# Substitutions in a minibinder against a Salarchaeum Roadblock/LC7 domain-containing protein

Target sequence: MTELKGYADALREDVGETLRGVAIADLRAREFDVIYMREDIWELYSDETQQEIFEDAVFETMGMNRKEDLFEPLGGLEATVRVFEGGINVLAWADDHGVFVGLGRDEDAIPAAVRTANEIRETL

Starting binder: MTEREKELRKLLHRLRFLLRLRAEAEGFARYYAGNPRKGGWYRRIVDEVGPEIEETIEKIIRVIEEA

Co-folded model of the target and the binder:
């Protein structure tokens, strides 16, 4: 918990207002915890939308073993990045947990977000 | 929207989610039948979601019966 907040704080210091949110998903319990969310982003997403975003992340993780099988020489799949016109989402996972990092539309923030998501994943 | 309608909507969305989750986990469990570690992960999901579906249905029935 406190270590997770430290990772989110470090990412926020690195990329500033581009960081929109950091959340952890427990895939076995089928629940998620928001570690950080920028105040204005809370106001944009209803509880229903947040739940739908979590559900989408669950379904993305369901197919990850197959991606690893297809690209076996690359080793384990650690994270995926989705780039929208208005923002960027990073999802990392291991077994029963997922790490979600939301960014504004700044591709330069992707490396830091991916590194942070993987670091958090490794502590879970 | 009334509190009853809000509750029923939440339960129906959860039911839809659980049904899809079970269906996809069943498919992956079959795909990985020859790999106990990967297949077992999906089978655990299937086993856990079944009771959750039944519980959700019972809650929906209770909300309806309160009318």
């Amino acid at each position: 918990m406190t270590e997770l907040k430290g990772y989110a704080d470090a990412l926020r210091e690195d990329v500033g207002e581009t960081l929109r949110g950091v959340a952890i998903a427990d895939l076995r319990a089928r629940e998620f915890d928001v570690i950080y969310m920028r105040e204005d982003i809370w106001e944009l997403y209803s509880d229903e939308t947040q739940q739908e975003i979590f559900e989408d992340a669950v379904f993305e993780t369901m197919g990850m073993n197959r991606k690893e099988d297809l690209f076996e020489p690359l080793g384990g799949l650690e994270a995926t990045v989705r780039v929208f016109e208005g923002g960027i989402n990073v999802l990392a996972w291991a077994d029963d947990h997922g790490v979600f990092v939301g960014l504004g539309r700044d591709e330069d923030a992707i490396p830091a977000a991916v590194r942070t998501a993987n670091e958090i994943r490794e502590t879970l | 929207m009334t509190e009853r309608e809000k509750e029923l909507r939440k339960l129906l969305h959860r039911l839809r989610f659980l049904l899809r989750l079970r269906a996809e986990a069943e498919g992956f469990a079959r795909y990985y039948a020859g790999n106990p570690r990967k297949g077992g992960w999906y089978r655990r999901i299937v086993d856990e979601v079944g009771p959750e579906i039944e519980e959700t249905i019972e809650k929906i029935i209770r909300v309806i019966e309160e009318a």

All structures and binding effects here are model predictions, and experiments might show otherwise.

## Trial 1: Phenylalanine in place of binder Tyr31

Problem: Is the target predicted to be bound more firmly with Phe31 than by the starting design?

Solution: No, about as firmly. On binder helix 1, Tyr31 only grazes target Arg66, while phenylalanine rests against it. The hydroxyl seems dispensable, but the starting design remains the running best.

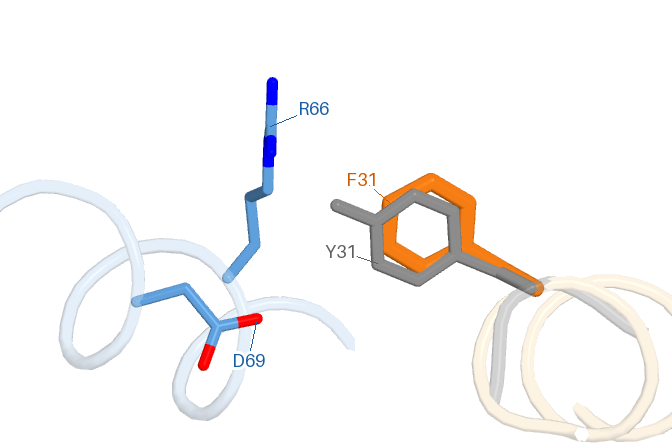
Phenylalanine (orange) in place of Tyr31 (gray), with target Arg66 and Asp69 (blue). Each close-up shows one of several predicted models, with close polar atoms joined by dashes; a bond that most other predictions lack is treated as absent in the text.

## Trial 2: Valine in place of binder Glu24, glutamate in place of Phe28

Problem: Is this pair's predicted binding tighter, looser or the same?

Solution: Tighter. On helix 1, Glu24 lies against target Phe59; valine reaches both Phe59 and Met62, a greasy patch that plausibly prefers an uncharged partner. Binder position 28 trades packing on target Met62 and Gly63 for a salt bridge to Arg66. Neither substitution can be credited alone, and both enter the running best.

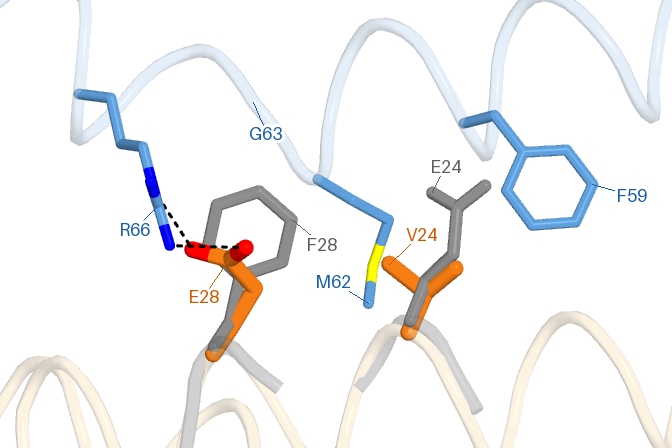
Valine in place of Glu24 and glutamate in place of Phe28, with target Phe59, Met62, Gly63 and Arg66.

## Trial 3: Alanine in place of binder Glu28, asparagine in place of Tyr31

Problem: How do these substitutions alter predicted recognition of the target?

Solution: Recognition worsens. Binder Glu28 forms a salt bridge with target Arg66, and Tyr31 now packs against that same arginine. Neither shorter replacement keeps a lasting contact. Either loss could be responsible, and both substitutions are dropped.

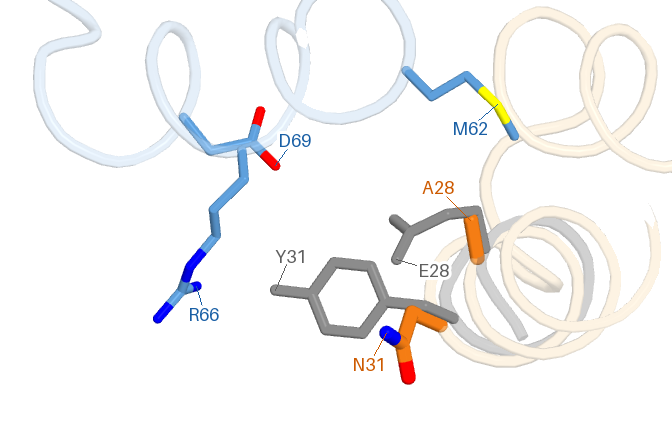
Alanine in place of Glu28 and asparagine in place of Tyr31, with target Met62, Arg66 and Asp69.

## Trial 4: Glutamate in place of binder Lys59

Problem: Is this variant's computed binding stronger or weaker?

Solution: Neither; about equal. This helix 2 position makes no lasting target contact with either charge. Elsewhere, binder Trp41 gains packing on target Leu27, and binder Glu52 on target Arg30, without evident benefit. The running best stands.

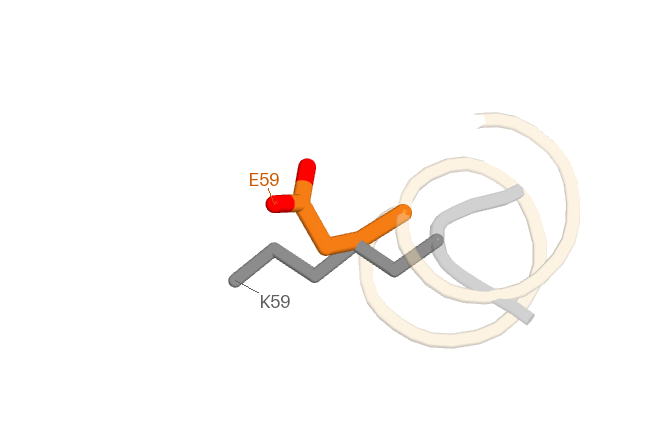
Glutamate in place of Lys59, with no target residue near enough to draw.

## Trial 5: Valine in place of binder Arg20, isoleucine in place of Tyr42, glutamine in place of Arg44

Problem: Do these substitutions weaken or strengthen the modelled grip?

Solution: They weaken it greatly, leaving no reliable bound arrangement. In the running best, Arg20 on helix 1 lies against target Phe59. On helix 2, Arg44 sits near the like-charged target Arg28, while Tyr42 packs on target Met62 and hydrogen-bonds to its backbone and to Asn65. Isoleucine's side chain cannot form hydrogen bonds, a plausible but unisolated cause. All three are discarded.

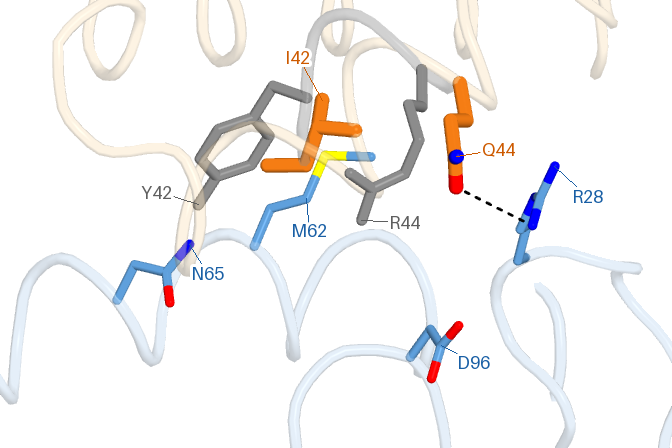
Isoleucine in place of Tyr42 and glutamine in place of Arg44, with target Arg28, Met62, Asn65 and Asp96.

## Trial 6: Tyrosine in place of binder Phe17, arginine in place of Tyr31, lysine in place of Arg37

Problem: Is this variant expected to hold the target more firmly than the running best does?

Solution: No, far less firmly. On helix 1, Phe17 packs against target Arg30, Glu55 and Phe59; tyrosine loses Arg30. Binder Arg31 still touches target Arg66 but brings like charges together. Position 37 has no persistent contact either way. The added hydroxyl or the repulsion may be responsible, and none of the three is kept.

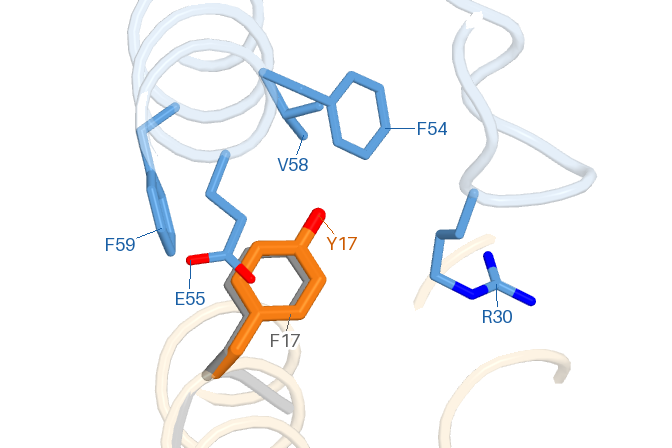
Tyrosine in place of Phe17, with target Arg30, Phe54, Glu55, Val58 and Phe59.

## Trial 7: Arginine in place of binder Glu28

Problem: What is the verdict on predicted binding: tighter, looser or the same?

Solution: Looser. Arginine lies against target Met62 but cannot replace glutamate's salt bridge to Arg66. Binder Tyr31 switches from packing on that arginine to hydrogen-bonding with it. The position appears to favor negative charge, and Glu28 stays.

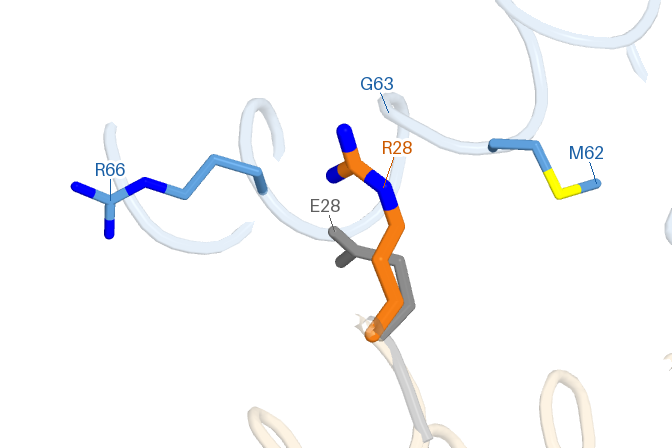
Arginine in place of Glu28, with target Met62, Gly63 and Arg66.

## Trial 8: Tryptophan in place of binder Tyr31

Problem: How does the larger ring affect modelled recognition?

Solution: Recognition is essentially unchanged. Tryptophan rests on target Arg66 as tyrosine does. Together with trial 1, this suggests that any of the three aromatic side chains can serve here. The running best keeps Tyr31.

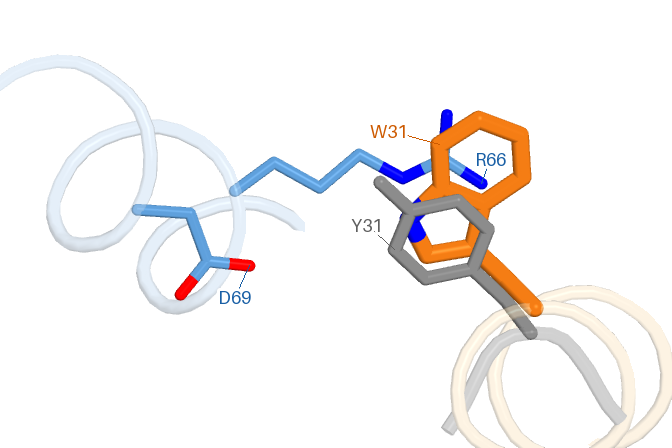
Tryptophan in place of Tyr31, with target Arg66 and Asp69.

## Trial 9: Tyrosine in place of binder Phe17, glutamate in place of Tyr31, lysine in place of Tyr32

Problem: Is predicted binding stronger or weaker with this trio?

Solution: Much weaker, with no dependable placement on the target. Besides altering Phe17's packing surface and removing Tyr31's ring from target Arg66, the variant sacrifices Tyr32. That helix 1 residue packs on target Asn65 and Arg66 and hydrogen-bonds to their backbone and to Asp69. Tyr17 features in both this setback and trial 6, but is never tested alone. All three are dropped.

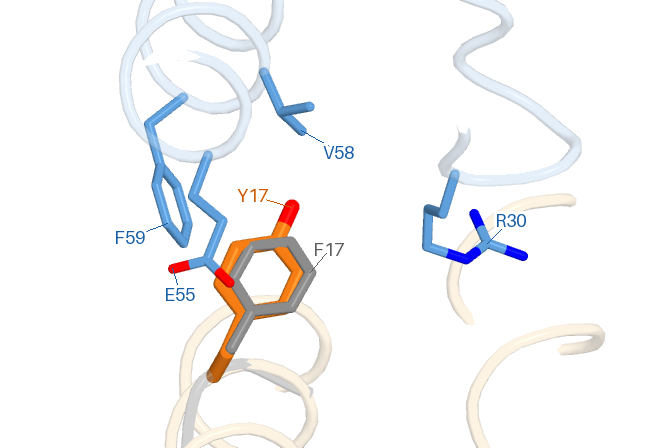
Tyrosine in place of Phe17, laid onto the earlier design's pose, with target Arg30, Glu55, Val58 and Phe59.

## Trial 10: Arginine in place of binder Glu65

Problem: Does this charge reversal weaken or strengthen the computed grip?

Solution: It strengthens it, and Arg65 joins the running best. Neither side chain, near the end of helix 2, stays in contact with the target. Binder His13 gains packing and a hydrogen bond with target Glu55, and Trp41 gains packing on target Leu27. These contacts also arise in variants that fare no better, so they leave the improvement unexplained.

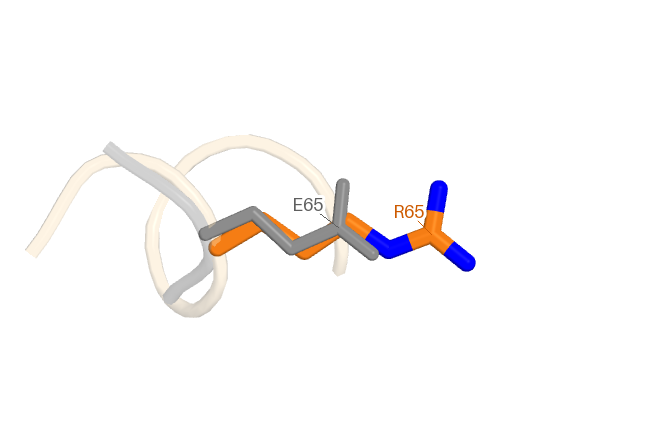
Arginine in place of Glu65, with no target residue near enough to draw.

## Trial 11: Glycine in place of binder Glu28

Problem: Does Gly28 leave the target more firmly bound in the prediction?

Solution: No, less firmly. The salt bridge to target Arg66 disappears, as does the packing of binder Tyr31 and Tyr32 against it. Glutamate may hold that arginine in place for the rings, and glycine could also loosen the helix. Glu28 is retained.

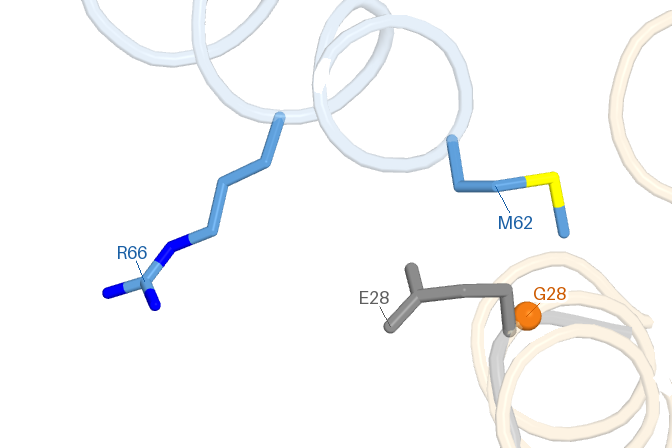
Glycine in place of Glu28, with target Met62 and Arg66.

## Trial 12: Glutamate in place of binder Arg44

Problem: Is modelled binding tighter, looser or the same?

Solution: About the same. In the running best, Arg44 forms a salt bridge with target Asp96 but lies against the like-charged target Arg28. Glutamate pairs with Arg28 instead and gives up Asp96. The exchange appears roughly even and is not adopted.

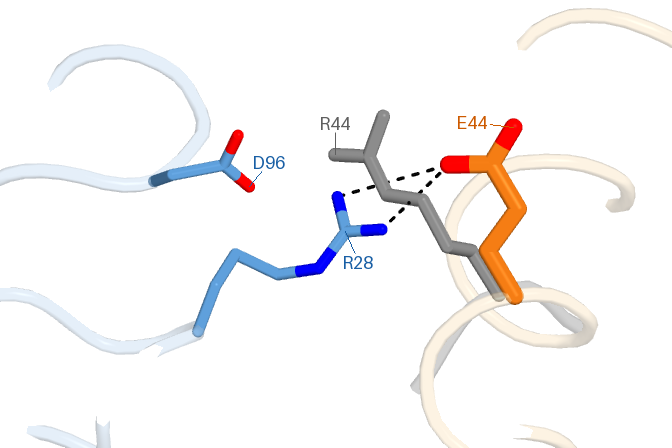
Glutamate in place of Arg44, with target Arg28 and Asp96.

## Trial 13: Arginine in place of binder Leu19, glutamate in place of Arg44, glutamate in place of Lys59

Problem: How does this combination alter predicted recognition?

Solution: Recognition improves, and all three enter the running best. Binder position 44 again swaps target Asp96 for a salt bridge with Arg28. Binder positions 19, on helix 1, and 59 make no lasting target contact before or after. Each glutamate is about neutral in its earlier solo trial, so Arg19 or the combination may matter; the contacts do not settle which.

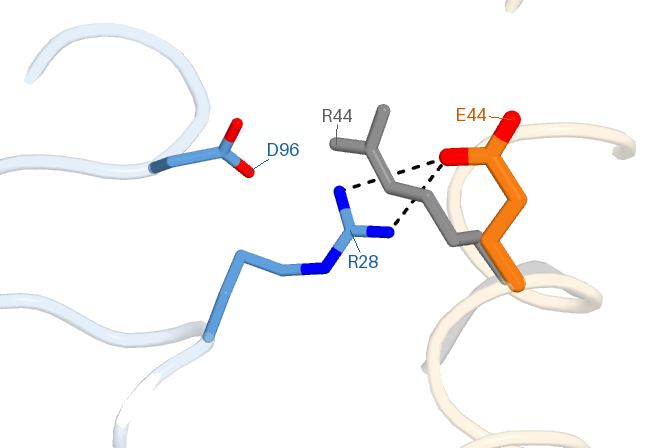
Glutamate in place of Arg44, with target Arg28 and Asp96.

## Trial 14: Leucine in place of binder His13, lysine in place of Arg20, tyrosine in place of Glu48

Problem: Is this variant's expected binding stronger or weaker?

Solution: Weaker. Leu13, on helix 1, abandons histidine's contacts with target Glu55 and touches target Glu48. Lys20 preserves packing on target Phe59. On helix 2, binder Tyr48 trades salt bridges with target Arg28 and Arg30 for packing and a backbone hydrogen bond at Arg28. Binder Glu44 and Glu52 also lose their bridges to these arginines. The disrupted charge network is a likely, though unisolated, cause. The running best stands.

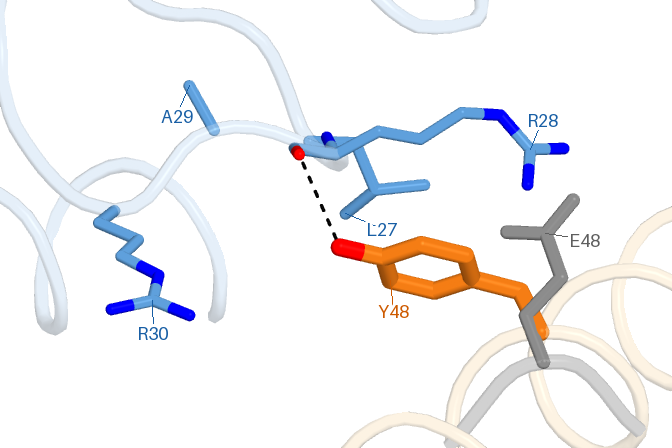
Tyrosine in place of Glu48, with target Leu27, Arg28, Ala29 and Arg30.

## Trial 15: Valine in place of binder Trp41

Problem: Does Val41 weaken or strengthen the predicted grip?

Solution: It weakens it greatly. From helix 2, tryptophan packs against target Leu27, Met62 and Asp95 and hydrogen-bonds to Asp96. Valine sustains none of this, presumably lacking both the reach and the ring NH. Trp41 stays.

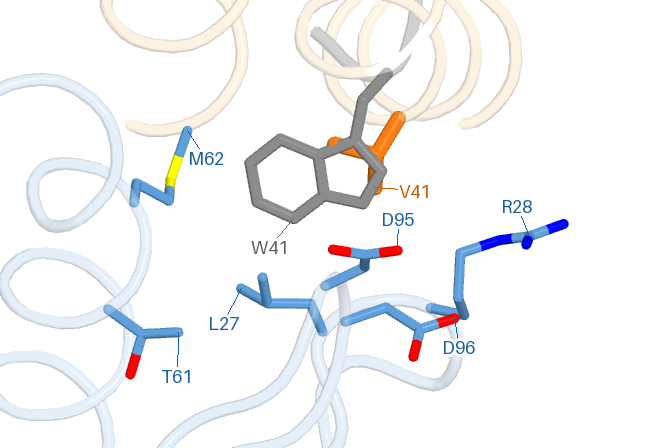
Valine in place of Trp41, with target Leu27, Arg28, Thr61, Met62, Asp95 and Asp96.

## Trial 16: Leucine in place of binder Glu28, alanine in place of Glu52

Problem: Is this pair predicted to bind the target more firmly than the running best?

Solution: No, far less firmly, and no trustworthy bound arrangement emerges. Binder Glu28 pairs with target Arg66, and Glu52, on helix 2, with target Arg30. Uncharged replacements can form neither salt bridge, though each one's share of the setback is unknown. Both are discarded.

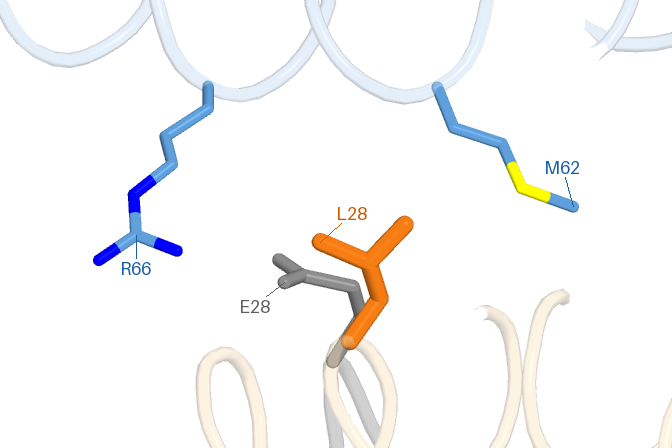
Leucine in place of Glu28, with target Met62 and Arg66.

## Trial 17: Glutamine in place of binder Glu26

Problem: Is computed binding tighter, looser or the same?

Solution: About the same. Neither side chain at this helix 1 position keeps a target contact, so its charge seems to matter little. Glu26 remains.

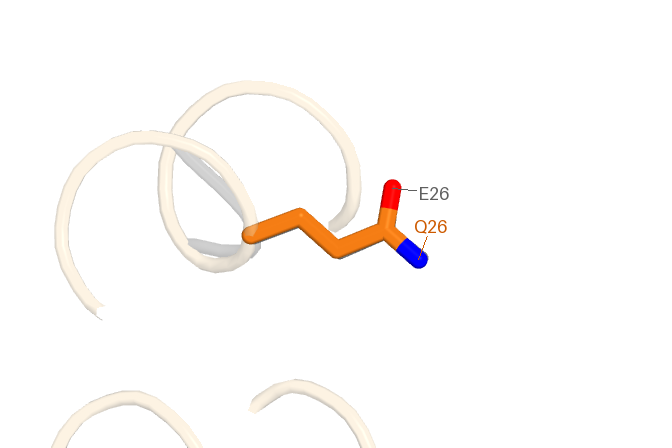
Glutamine in place of Glu26, with no target residue near enough to draw.

## The resulting design

The overall best comes from trial 13 and carries Arg19, Val24, Glu28, Glu44, Glu59 and Arg65. Its interface is confidently modelled, and its predicted binding is far better than the starting design's.

Final binder: MTEREKELRKLLHRLRFLRRLRAVAEGEARYYAGNPRKGGWYREIVDEVGPEIEETIEEIIRVIREA

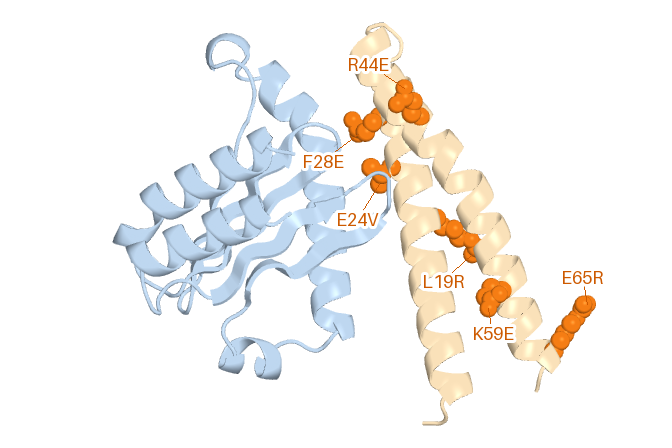
The final complex, with the target pale blue, the binder pale orange and substituted side chains as orange spheres.

## What this target wants from a binder

The predictions favor nonpolar packing around target Phe59 and Met62, supplied by binder Phe17, Leu21, Val24 and Ile45, and large rings that also hydrogen-bond. Binder Trp41 has the clearest individual support; Tyr32 and Tyr42, reaching target Asn65 and its neighbors, are tested only in combinations.

They also favor acidic partners for the target's arginines: binder Glu28 for Arg66, and binder Glu44, Glu48 and Glu52 for Arg28 and Arg30, although position 44 tolerates arginine too. Binder position 31 accepts any of the three aromatic side chains tried.

The predictions argue against shrinking binder Trp41 or removing Glu28's negative charge and, less conclusively, against tyrosine at binder position 17 or losing the other salt bridges.